User: Which surface of the target is this nanobody series modelled to cover? The target is a bacterial phosphoribulokinase/uridine kinase domain-containing protein.

Target: MKVNVLAISGISGAGKTTLAKALAKQLKATCLHLDEFDETSTAPEDYLRWYEEGENYAQWDYATLAQTLQTLKTGEIVIHPASKSLLKPTRYIIFDAPLGYLHQQTGKFIDTCIHLELPLDVSLARRTIRDFKQNGKSKEELLAELDFYLHYSRKLFCDKNLKESADLIIDGLFDTALQVQTINDYLGLSR

Starting binder: EVQLLESGGGEVQPGGSLRLSCAASGFTIDRNPMSWYRQAPGKQREWVSTIFIDGSTDYAESVKGRFTISRDNAKNTLYLQMSSLRAEDTAVYYCATYLPTLKSPSPTAKEYWGQGTLVTVKP

Computed backbone of the complex, before any changes:
């Protein structure tokens, strides 16, 4: 059985996790999220410097995730390193992959990358509301984050390279059902 | 590695003064908003003051006119000058900053906190 990895990329607030879960349910597919591997992985500590030095994605070291993807693509069951659940090599693996193809270590296992596009103002608004209402951030913490965003970090949320590398671009403002239908049509699964 | 190290706490009499310091490493203090928080025993952590990137400042009502936040960019150090101290100012004081964590082109923000320095205002 050939295992196909479907990655979903996009900036924070684009709805990647929601879409990944919906696709996995419909396709009866194993679903992986990059952030589930954070505890065994490293990332740049100085992100402004990382950006200014040319956006070297090799500084993201997700070796355990890469090994998990490799094992699943060979048709073998793997035990999820964090949750300890069994991960089955289903026909499709849905990969919530914020880095898309740009991170070669994990991106080399991707067969199709779907980019979920969202305007920066909508992304910022969704993150701010979520952090205030759901994550317990104070007004003062949010003002500090917005101050940093305005002066420095806005450019780090630009998704141009993700979008240009992806196989299919989907509007993050569509509801999830339309997003799933568009992906099914693209993959020829509507027949 | 991002680190924040508070110092300057101690015991003071009511009406006294202390200056707290927060030495930062792993990032540049003048490119980030910096804040002080405090936590009294058995209470929730509360915001005290913020200095924004442009140098503007804001304070909690309970400390306005008594506390002054400042920074020394050459030393990469944040300060809190406390005066007219009261018993209710007794707390562990923390400095904090807010840096994006770039797991992907969709970064999230991560708060970084020091271990704190104790200020005790004697009754």
């Amino acid at each position: 059985m050939k295992v196909n990895v479907l990655a979903i990329s996009g900036i924070s607030g684009a709805g990647k996790t929601t879409l990944a879960k919906a696709l996995a349910k419909q396709l009866k597919a194993t679903c992986l999220h990059l952030d589930e591997f954070d505890e065994t992985s490293t990332a740049p500590e100085d992100y402004l410097r990382w950006y200014e030095e040319g956006e070297n994605y090799a500084q993201w070291d997700y070796a355990t995730l890469a090994q998990t993807l490799q094992t699943l693509k060979t048709g073998e069951i793997v035990i999820h390193p964090a949750s300890k659940s069994l991960l089955k090599p289903t026909r499709y693996i849905i990969f919530d992959a914020p880095l898309g193809y740009l991170h070669q270590q994990t991106g080399k296992f991707i067969d199709t990358c779907i980019h979920l596009e969202l305007p920066l103002d909508v992304s910022l608004a969704r993150r701010t509301i979520r952090d205030f209402k759901q994550n317990g951030k104070s007004k003062e913490e949010l003002l500090a984050e917005l101050d940093f965003y305005l002066h420095y970090s806005r450019k780090l949320f630009c998704d141009k390279n993700l979008k240009e590398s992806a196989d299919l671009i989907i509007d993050g403002l569509f509801d999830t059902a339309l997003q799933v239908q568009t992906i099914n049509d693209y993959l020829g699964l509507s027949r | 590695e991002v680190q924040l190290l508070e110092s300057g706490g101690g015991e003071v009499q009511p009406g006294g003064s202390l200056r707290l310091s927060c030495a930062a490493s792993g990032f540049t203090i003048d490119r980030n908003p910096m804040s002080w928080y405090r936590q009294a025993p058995g209470k929730q952590r509360e915001w005290v003051s913020t200095i924004f990137i442009d140098g503007s400042t804001d304070y909690a009502e309970s400390v306005k006119g008594r506390f002054t936040i400042s920074r020394d960019n050459a030393k990469n150090t944040l300060y809190l000058q406390m005066s007219s101290l009261r018993a209710e100012d007794t707390a562990v004081y923390y400095c904090a900053t807010y840096l994006p964590t770039l797991k992907s082109p969709s970064p999230t923000a991560k708060e970084y906190w020091g271990q704190g320095t104790l200020v005790t205002v004697k009754p």

Model: A patch of helices and loops. It includes the target's aromatic Tyr47, Trp50, Trp60, Phe148 and Tyr152, along with its acidic Asp38, Glu141 and Asp147. The structures and binding effects here are computed, and would need experiments to confirm them. Numbering runs sequentially along each chain, without an antibody scheme.

User: The starting binder has no reliable pose, so its CDR3 Pro105 has no contacts to describe. Should P105F be avoided?

Model: No, it boosts predicted binding. Phe105 rests against the target's Trp60 and Leu99. Replacing a rigid proline may let the loop settle on that hydrophobic spot. This mutant becomes the running best.

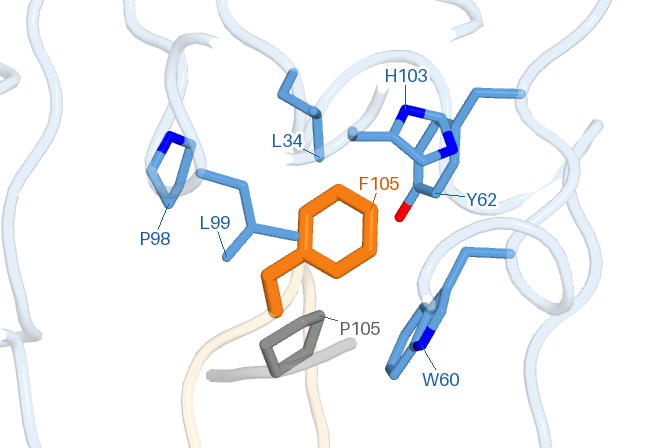
P105F near target Trp60 and Leu99, with the old binder laid onto the new pose, the old side chain gray, the new one orange and target residues blue. Each close-up shows one of several predicted models, with close polar atoms joined by dashes; the description keeps to bonds found in a majority of the models.

User: The binder's CDR1 Arg31 touches and hydrogen-bonds to target Tyr152, while its CDR3 Leu102 lies against target Tyr47, Trp50 and Trp60. Would R31Y with L102D be a step backward?

Model: Yes, modelled binding worsens, so neither change stays. Tyr31 still touches target Tyr152, without the hydrogen bond. Asp102 makes a backbone hydrogen bond with target Tyr47, but sits near the like charge of target Asp38. Binder Ser104 loses its bond to Asp38, while binder Lys103 gains bonds to the target backbone. This mutant alone cannot show which change is responsible.

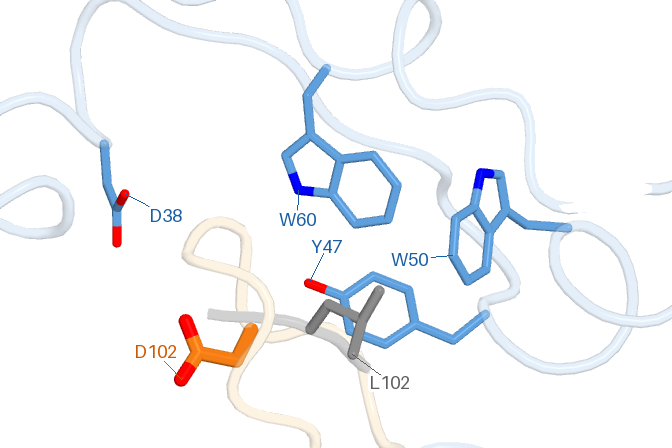
L102D beside target Asp38, Tyr47, Trp50 and Trp60.

User: Pro107 in CDR3 touches target Phe157. Give me a call on P107I: keep, cut, or indifferent?

Model: Indifferent; predicted binding is flat. Ile107 reaches target Leu156 as well as Phe157, but the extra contact apparently adds little. Proline stays.

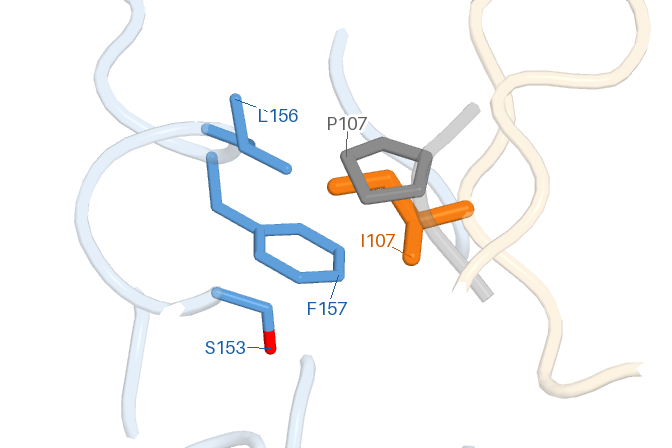
P107I beside target Leu156 and Phe157.

User: Thr101 in CDR3 only grazes target Tyr47. Any binding benefit from T101W?

Model: No benefit and no harm are predicted. Even the much larger tryptophan just brushes Tyr47, suggesting that this side chain lies mostly outside the interface. The running best keeps threonine.

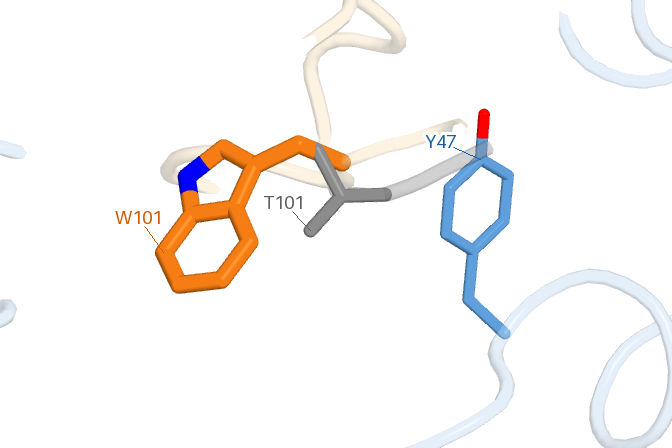
T101W beside target Tyr47.

User: Phe52 in CDR2 leans on target Asp147. Should F52Y be avoided?

Model: Not necessarily; it's computed to be neutral. Tyr52 holds that contact and adds target Leu143. The two rings probably do the same job, and phenylalanine stays.

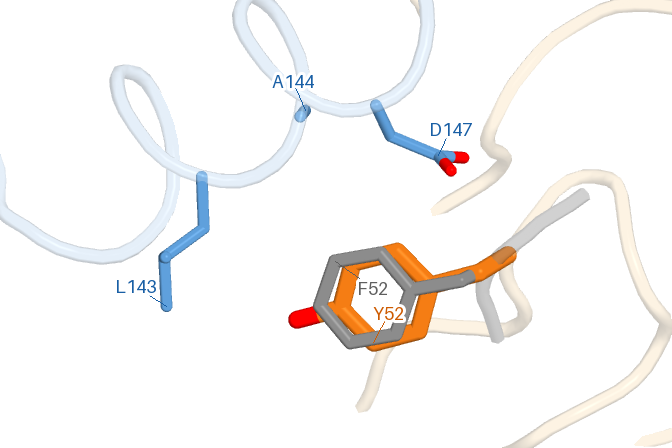
F52Y beside target Leu143 and Asp147.

User: Tyr98 in CDR3 lies against target Glu141 and hydrogen-bonds to it. Would Y98M be a step backward?

Model: No, in the predictions it's more like standing still. Met98 loses the bond and only skims the target's Lys137, Glu141 and Glu145. That bond seems dispensable, perhaps because water can satisfy the glutamate just as well. The change is not carried forward.

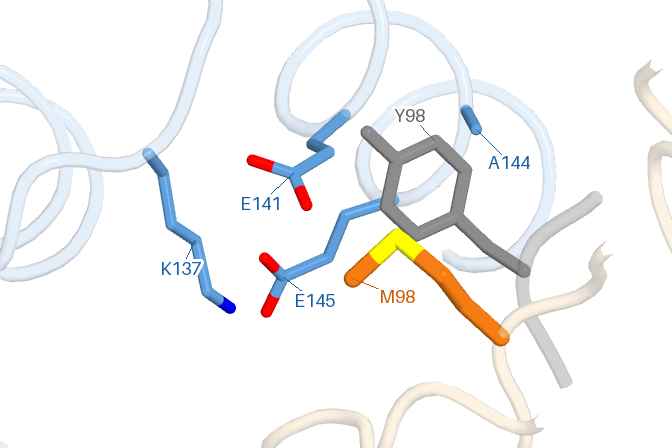
Y98M beside target Lys137, Glu141 and Glu145.

User: Back to binder Arg31 and its hydrogen bond to target Tyr152. Is R31N a keep, a cut, or indifferent?

Model: Indifferent; expected binding is level. Asn31 both touches and bonds to Tyr152, and binder Leu102 picks up target Pro44 and Asp46. Arginine's length and charge appear unnecessary, though it stays in the running best.

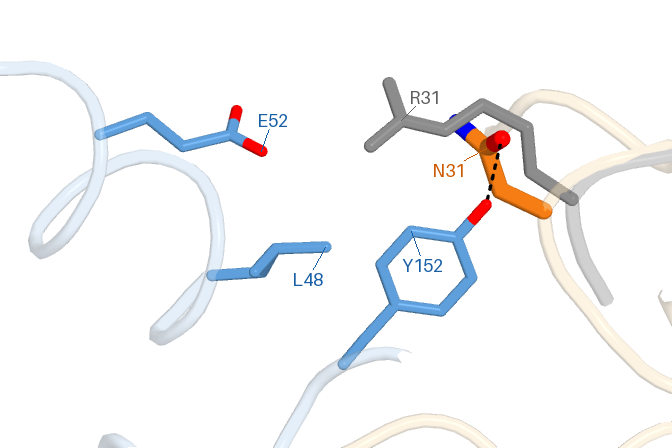
R31N beside target Leu48, Glu52 and Tyr152.

User: Any binding benefit from F52N, which replaces the binder's ring against target Asp147?

Model: None. It's a predicted liability, and is dropped. Asn52 hardly reaches Asp147. Since tyrosine is tolerated here, the position probably needs the broad surface that a ring supplies.

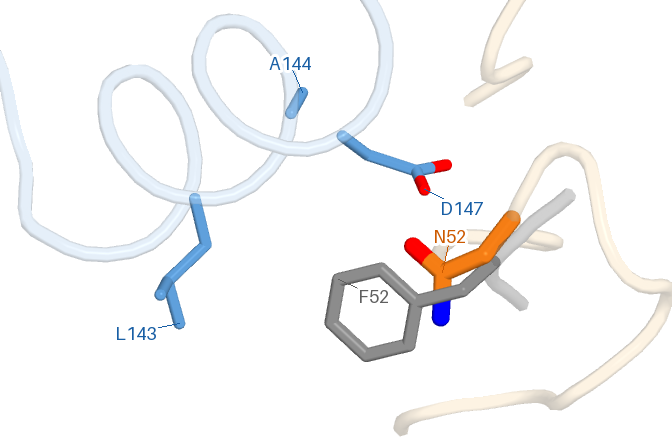
F52N beside target Leu143, Ala144 and Asp147.

User: Binder Leu102 still sits against target Tyr47, Trp50 and Trp60. Should L102D on its own be avoided?

Model: Not necessarily; it's modelled as neutral. Asp102 again lies near target Asp38 and makes a backbone bond with Tyr47. The binder's Tyr98 and Ser104 lose hydrogen bonds, but its Lys103 gains contacts with target Ser41, Ala43 and Trp60, which may compensate. The earlier double mutant's decline therefore probably comes from R31Y or from the combination. Leucine stays.

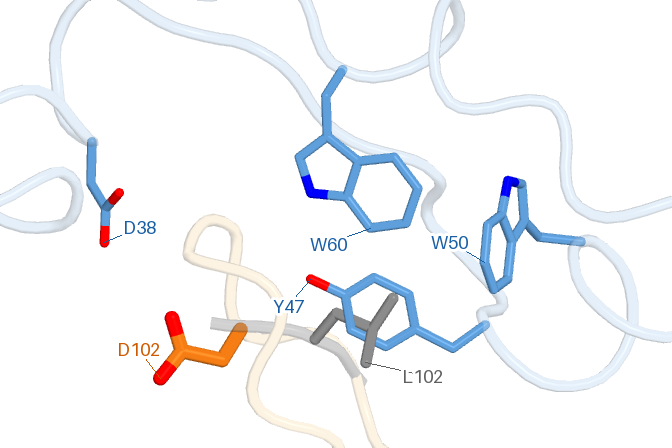
L102D alone beside target Asp38, Tyr47, Trp50 and Trp60.

User: Pro33 in CDR1 touches target Ala144 and Phe148. Ser104 in CDR3 touches target Asp35 and hydrogen-bonds to Asp38. Would P33V with S104V be a step backward?

Model: Yes, predicted binding worsens, and both are dropped. Val33 meets target Ala144 and Asp147, while Val104 moves to target Trp60, Pro98 and Leu99. Binder Phe105 leaves Trp60 and reaches target Ile11, Ser12 and Leu162. Losing the serine hydroxyl may let the loop slip, but neither change is tested alone.

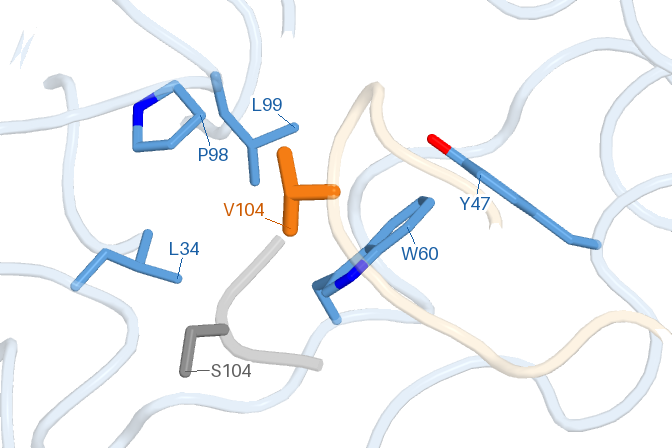
S104V near target Trp60, Pro98 and Leu99, with the old binder laid onto the new pose.

User: Ile53 in CDR2 nestles among target Asp147, Phe148, His151 and Tyr152, with a backbone hydrogen bond to Asp147. Your call on I53K: keep, cut, or indifferent?

Model: Cut; computed binding is far worse. The mutant can no longer be placed reliably on the target. A likely reason is that lysine brings a charge into a largely aromatic niche that suits a branched hydrophobic side chain.

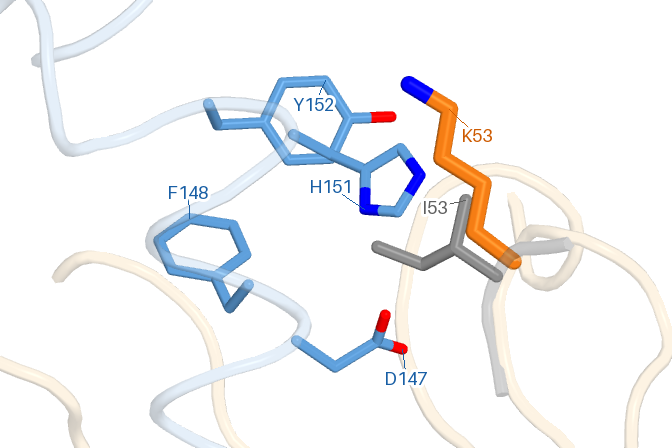
I53K near target Asp147, Phe148, His151 and Tyr152, with the mutant laid onto the earlier design's pose.

User: Any binding benefit from R31K, where the binder's arginine touches and bonds to target Tyr152?

Model: Neither benefit nor harm is expected. Lys31 keeps the contact without the hydrogen bond, so losing that bond is unlikely by itself to explain the mutant containing R31Y. Arginine stays.

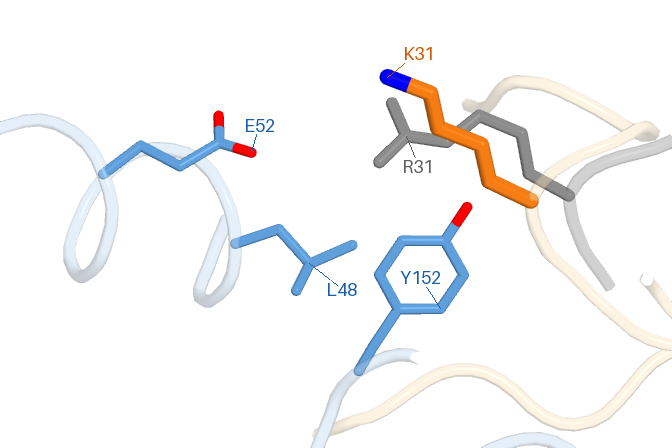
R31K beside target Leu48, Glu52 and Tyr152.

User: Should Y98R be avoided, given that binder Tyr98 rests on and bonds to target Glu141?

Model: Yes, predicted binding drops. Arg98 forms a salt bridge with target Glu145 but also comes close to target Lys137, while binder Leu102 gains target Pro44 and Glu45. As uncharged methionine is tolerated, repulsion from the lysine may outweigh the salt bridge. Tyrosine stays.

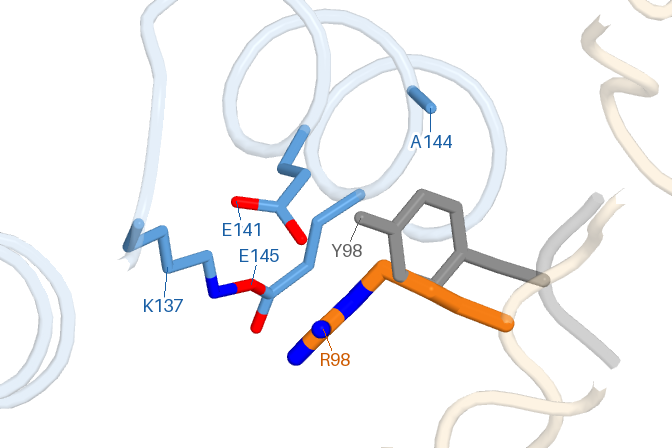
Y98R beside target Lys137, Glu141 and Glu145.

User: Binder Pro33 touches target Ala144 and Phe148, and binder Leu102 touches target Tyr47, Trp50 and Trp60. Would P33Y with L102W be a step backward?

Model: No, a predicted step forward, and both join Phe105 in the running best. Tyr33 lies along target Leu143, Ala144 and Asp147, and Trp102 covers target Asp38, Ala43 and Trp60. Binder Ser104 gains a backbone bond with target Asp38, and binder Thr108 bonds to target Lys137. Binder Tyr98 reaches target Glu140 but loses its bond to Glu141. The larger rings may fill the interface better, although the credit belongs to the pair.

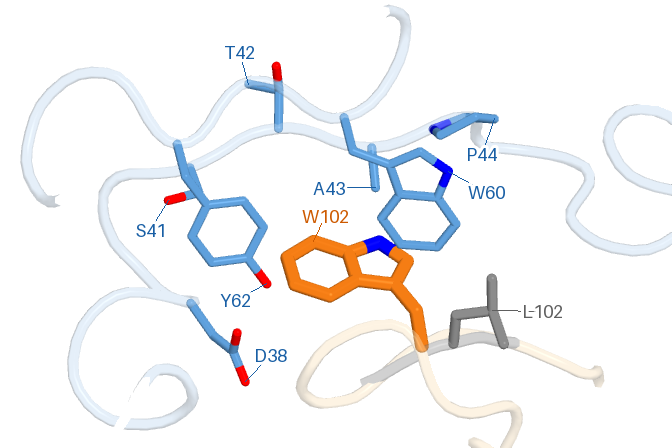
L102W beside target Asp38, Ala43, Pro44 and Trp60.

User: Binder Phe105 now contacts target Leu34, Trp60, Tyr62, Leu99 and His103, with a backbone hydrogen bond to Tyr47. Give me a call on F105T: keep, cut, or indifferent?

Model: Keep; modelled binding improves greatly, making this the running best. Thr105 touches just Trp60 and Leu99 on the target. Binder Trp102 now rests on target Pro44 and hydrogen-bonds to its backbone. Binder Arg31 trades its packing against target Tyr152 and a salt bridge with target Glu52 for a backbone bond to Tyr152, and binder Ser104 loses its backbone bond to target Asp38. A smaller side chain may let CDR3 seat better, but the contacts don't explain so large a gain.

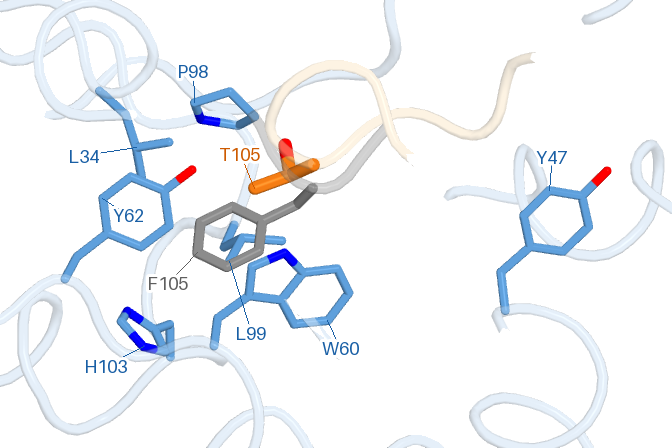
F105T beside target Leu34, Trp60, Tyr62 and Leu99.

User: In CDR3, the binder's own Leu99 grazes target Phe148, and its Ser104 still touches target Asp35 and bonds to Asp38. Any binding benefit from L99E with S104H?

Model: None. The pair is a severe predicted liability and is dropped. Glu99 finds no lasting contact. His104 presses on target Asp38, Ala43 and Tyr62, with a hydrogen bond to Tyr62 and a backbone bond to Tyr47. Despite some added packing elsewhere, binder Pro100 leaves target Tyr47, and binder Arg31 and Trp102 lose their bonds to target Tyr152 and Pro44. Histidine may displace the loop, or glutamate may suit this acidic surface poorly; the two cannot be separated.

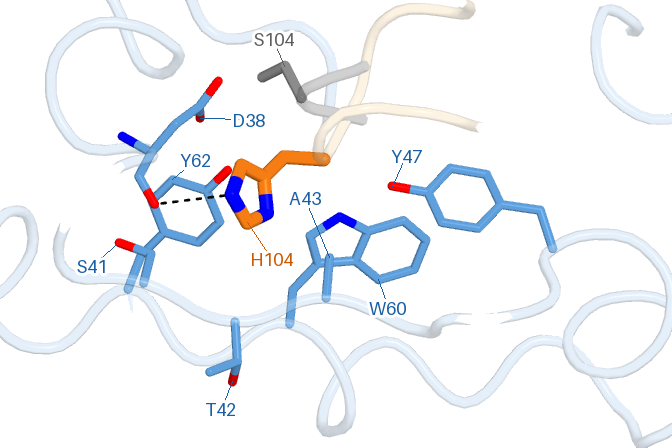
S104H beside target Asp38, Ala43, Tyr47 and Tyr62.

User: Which design ranks highest overall?

Model: The one carrying P33Y, L102W and P105T relative to the start. Its predicted binding is far better, and its interface is modelled with confidence.

Final binder: EVQLLESGGGEVQPGGSLRLSCAASGFTIDRNYMSWYRQAPGKQREWVSTIFIDGSTDYAESVKGRFTISRDNAKNTLYLQMSSLRAEDTAVYYCATYLPTWKSTSPTAKEYWGQGTLVTVKP

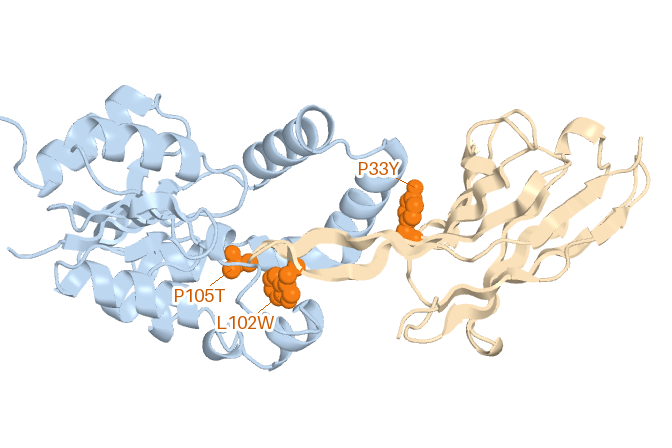
The whole final complex, with the target pale blue, the binder pale orange and the side chains that differ from the start as orange spheres.

User: So what does this target want from a binder?

Model: Along the target's helical stretch from Leu143 to Tyr152, the predictions favor hydrophobic Ile53 and an aromatic ring at binder position 52. They also favor binder Tyr33 there, paired with Trp102 against target Pro44, Tyr47, Trp50 and Trp60. At binder position 105, small threonine is preferred over phenylalanine in that setting, and proline fares poorly at the start. Binder Ser104, bonded to target Asp38, looks worth keeping, though it is only ever replaced alongside another change.

Binder positions 101 and 107 tolerate the larger side chains tried, and 31 accepts asparagine or lysine. The predictions disfavor lysine at 53, asparagine at 52 and arginine at 98, as well as the pairs R31Y with L102D, P33V with S104V, and especially L99E with S104H.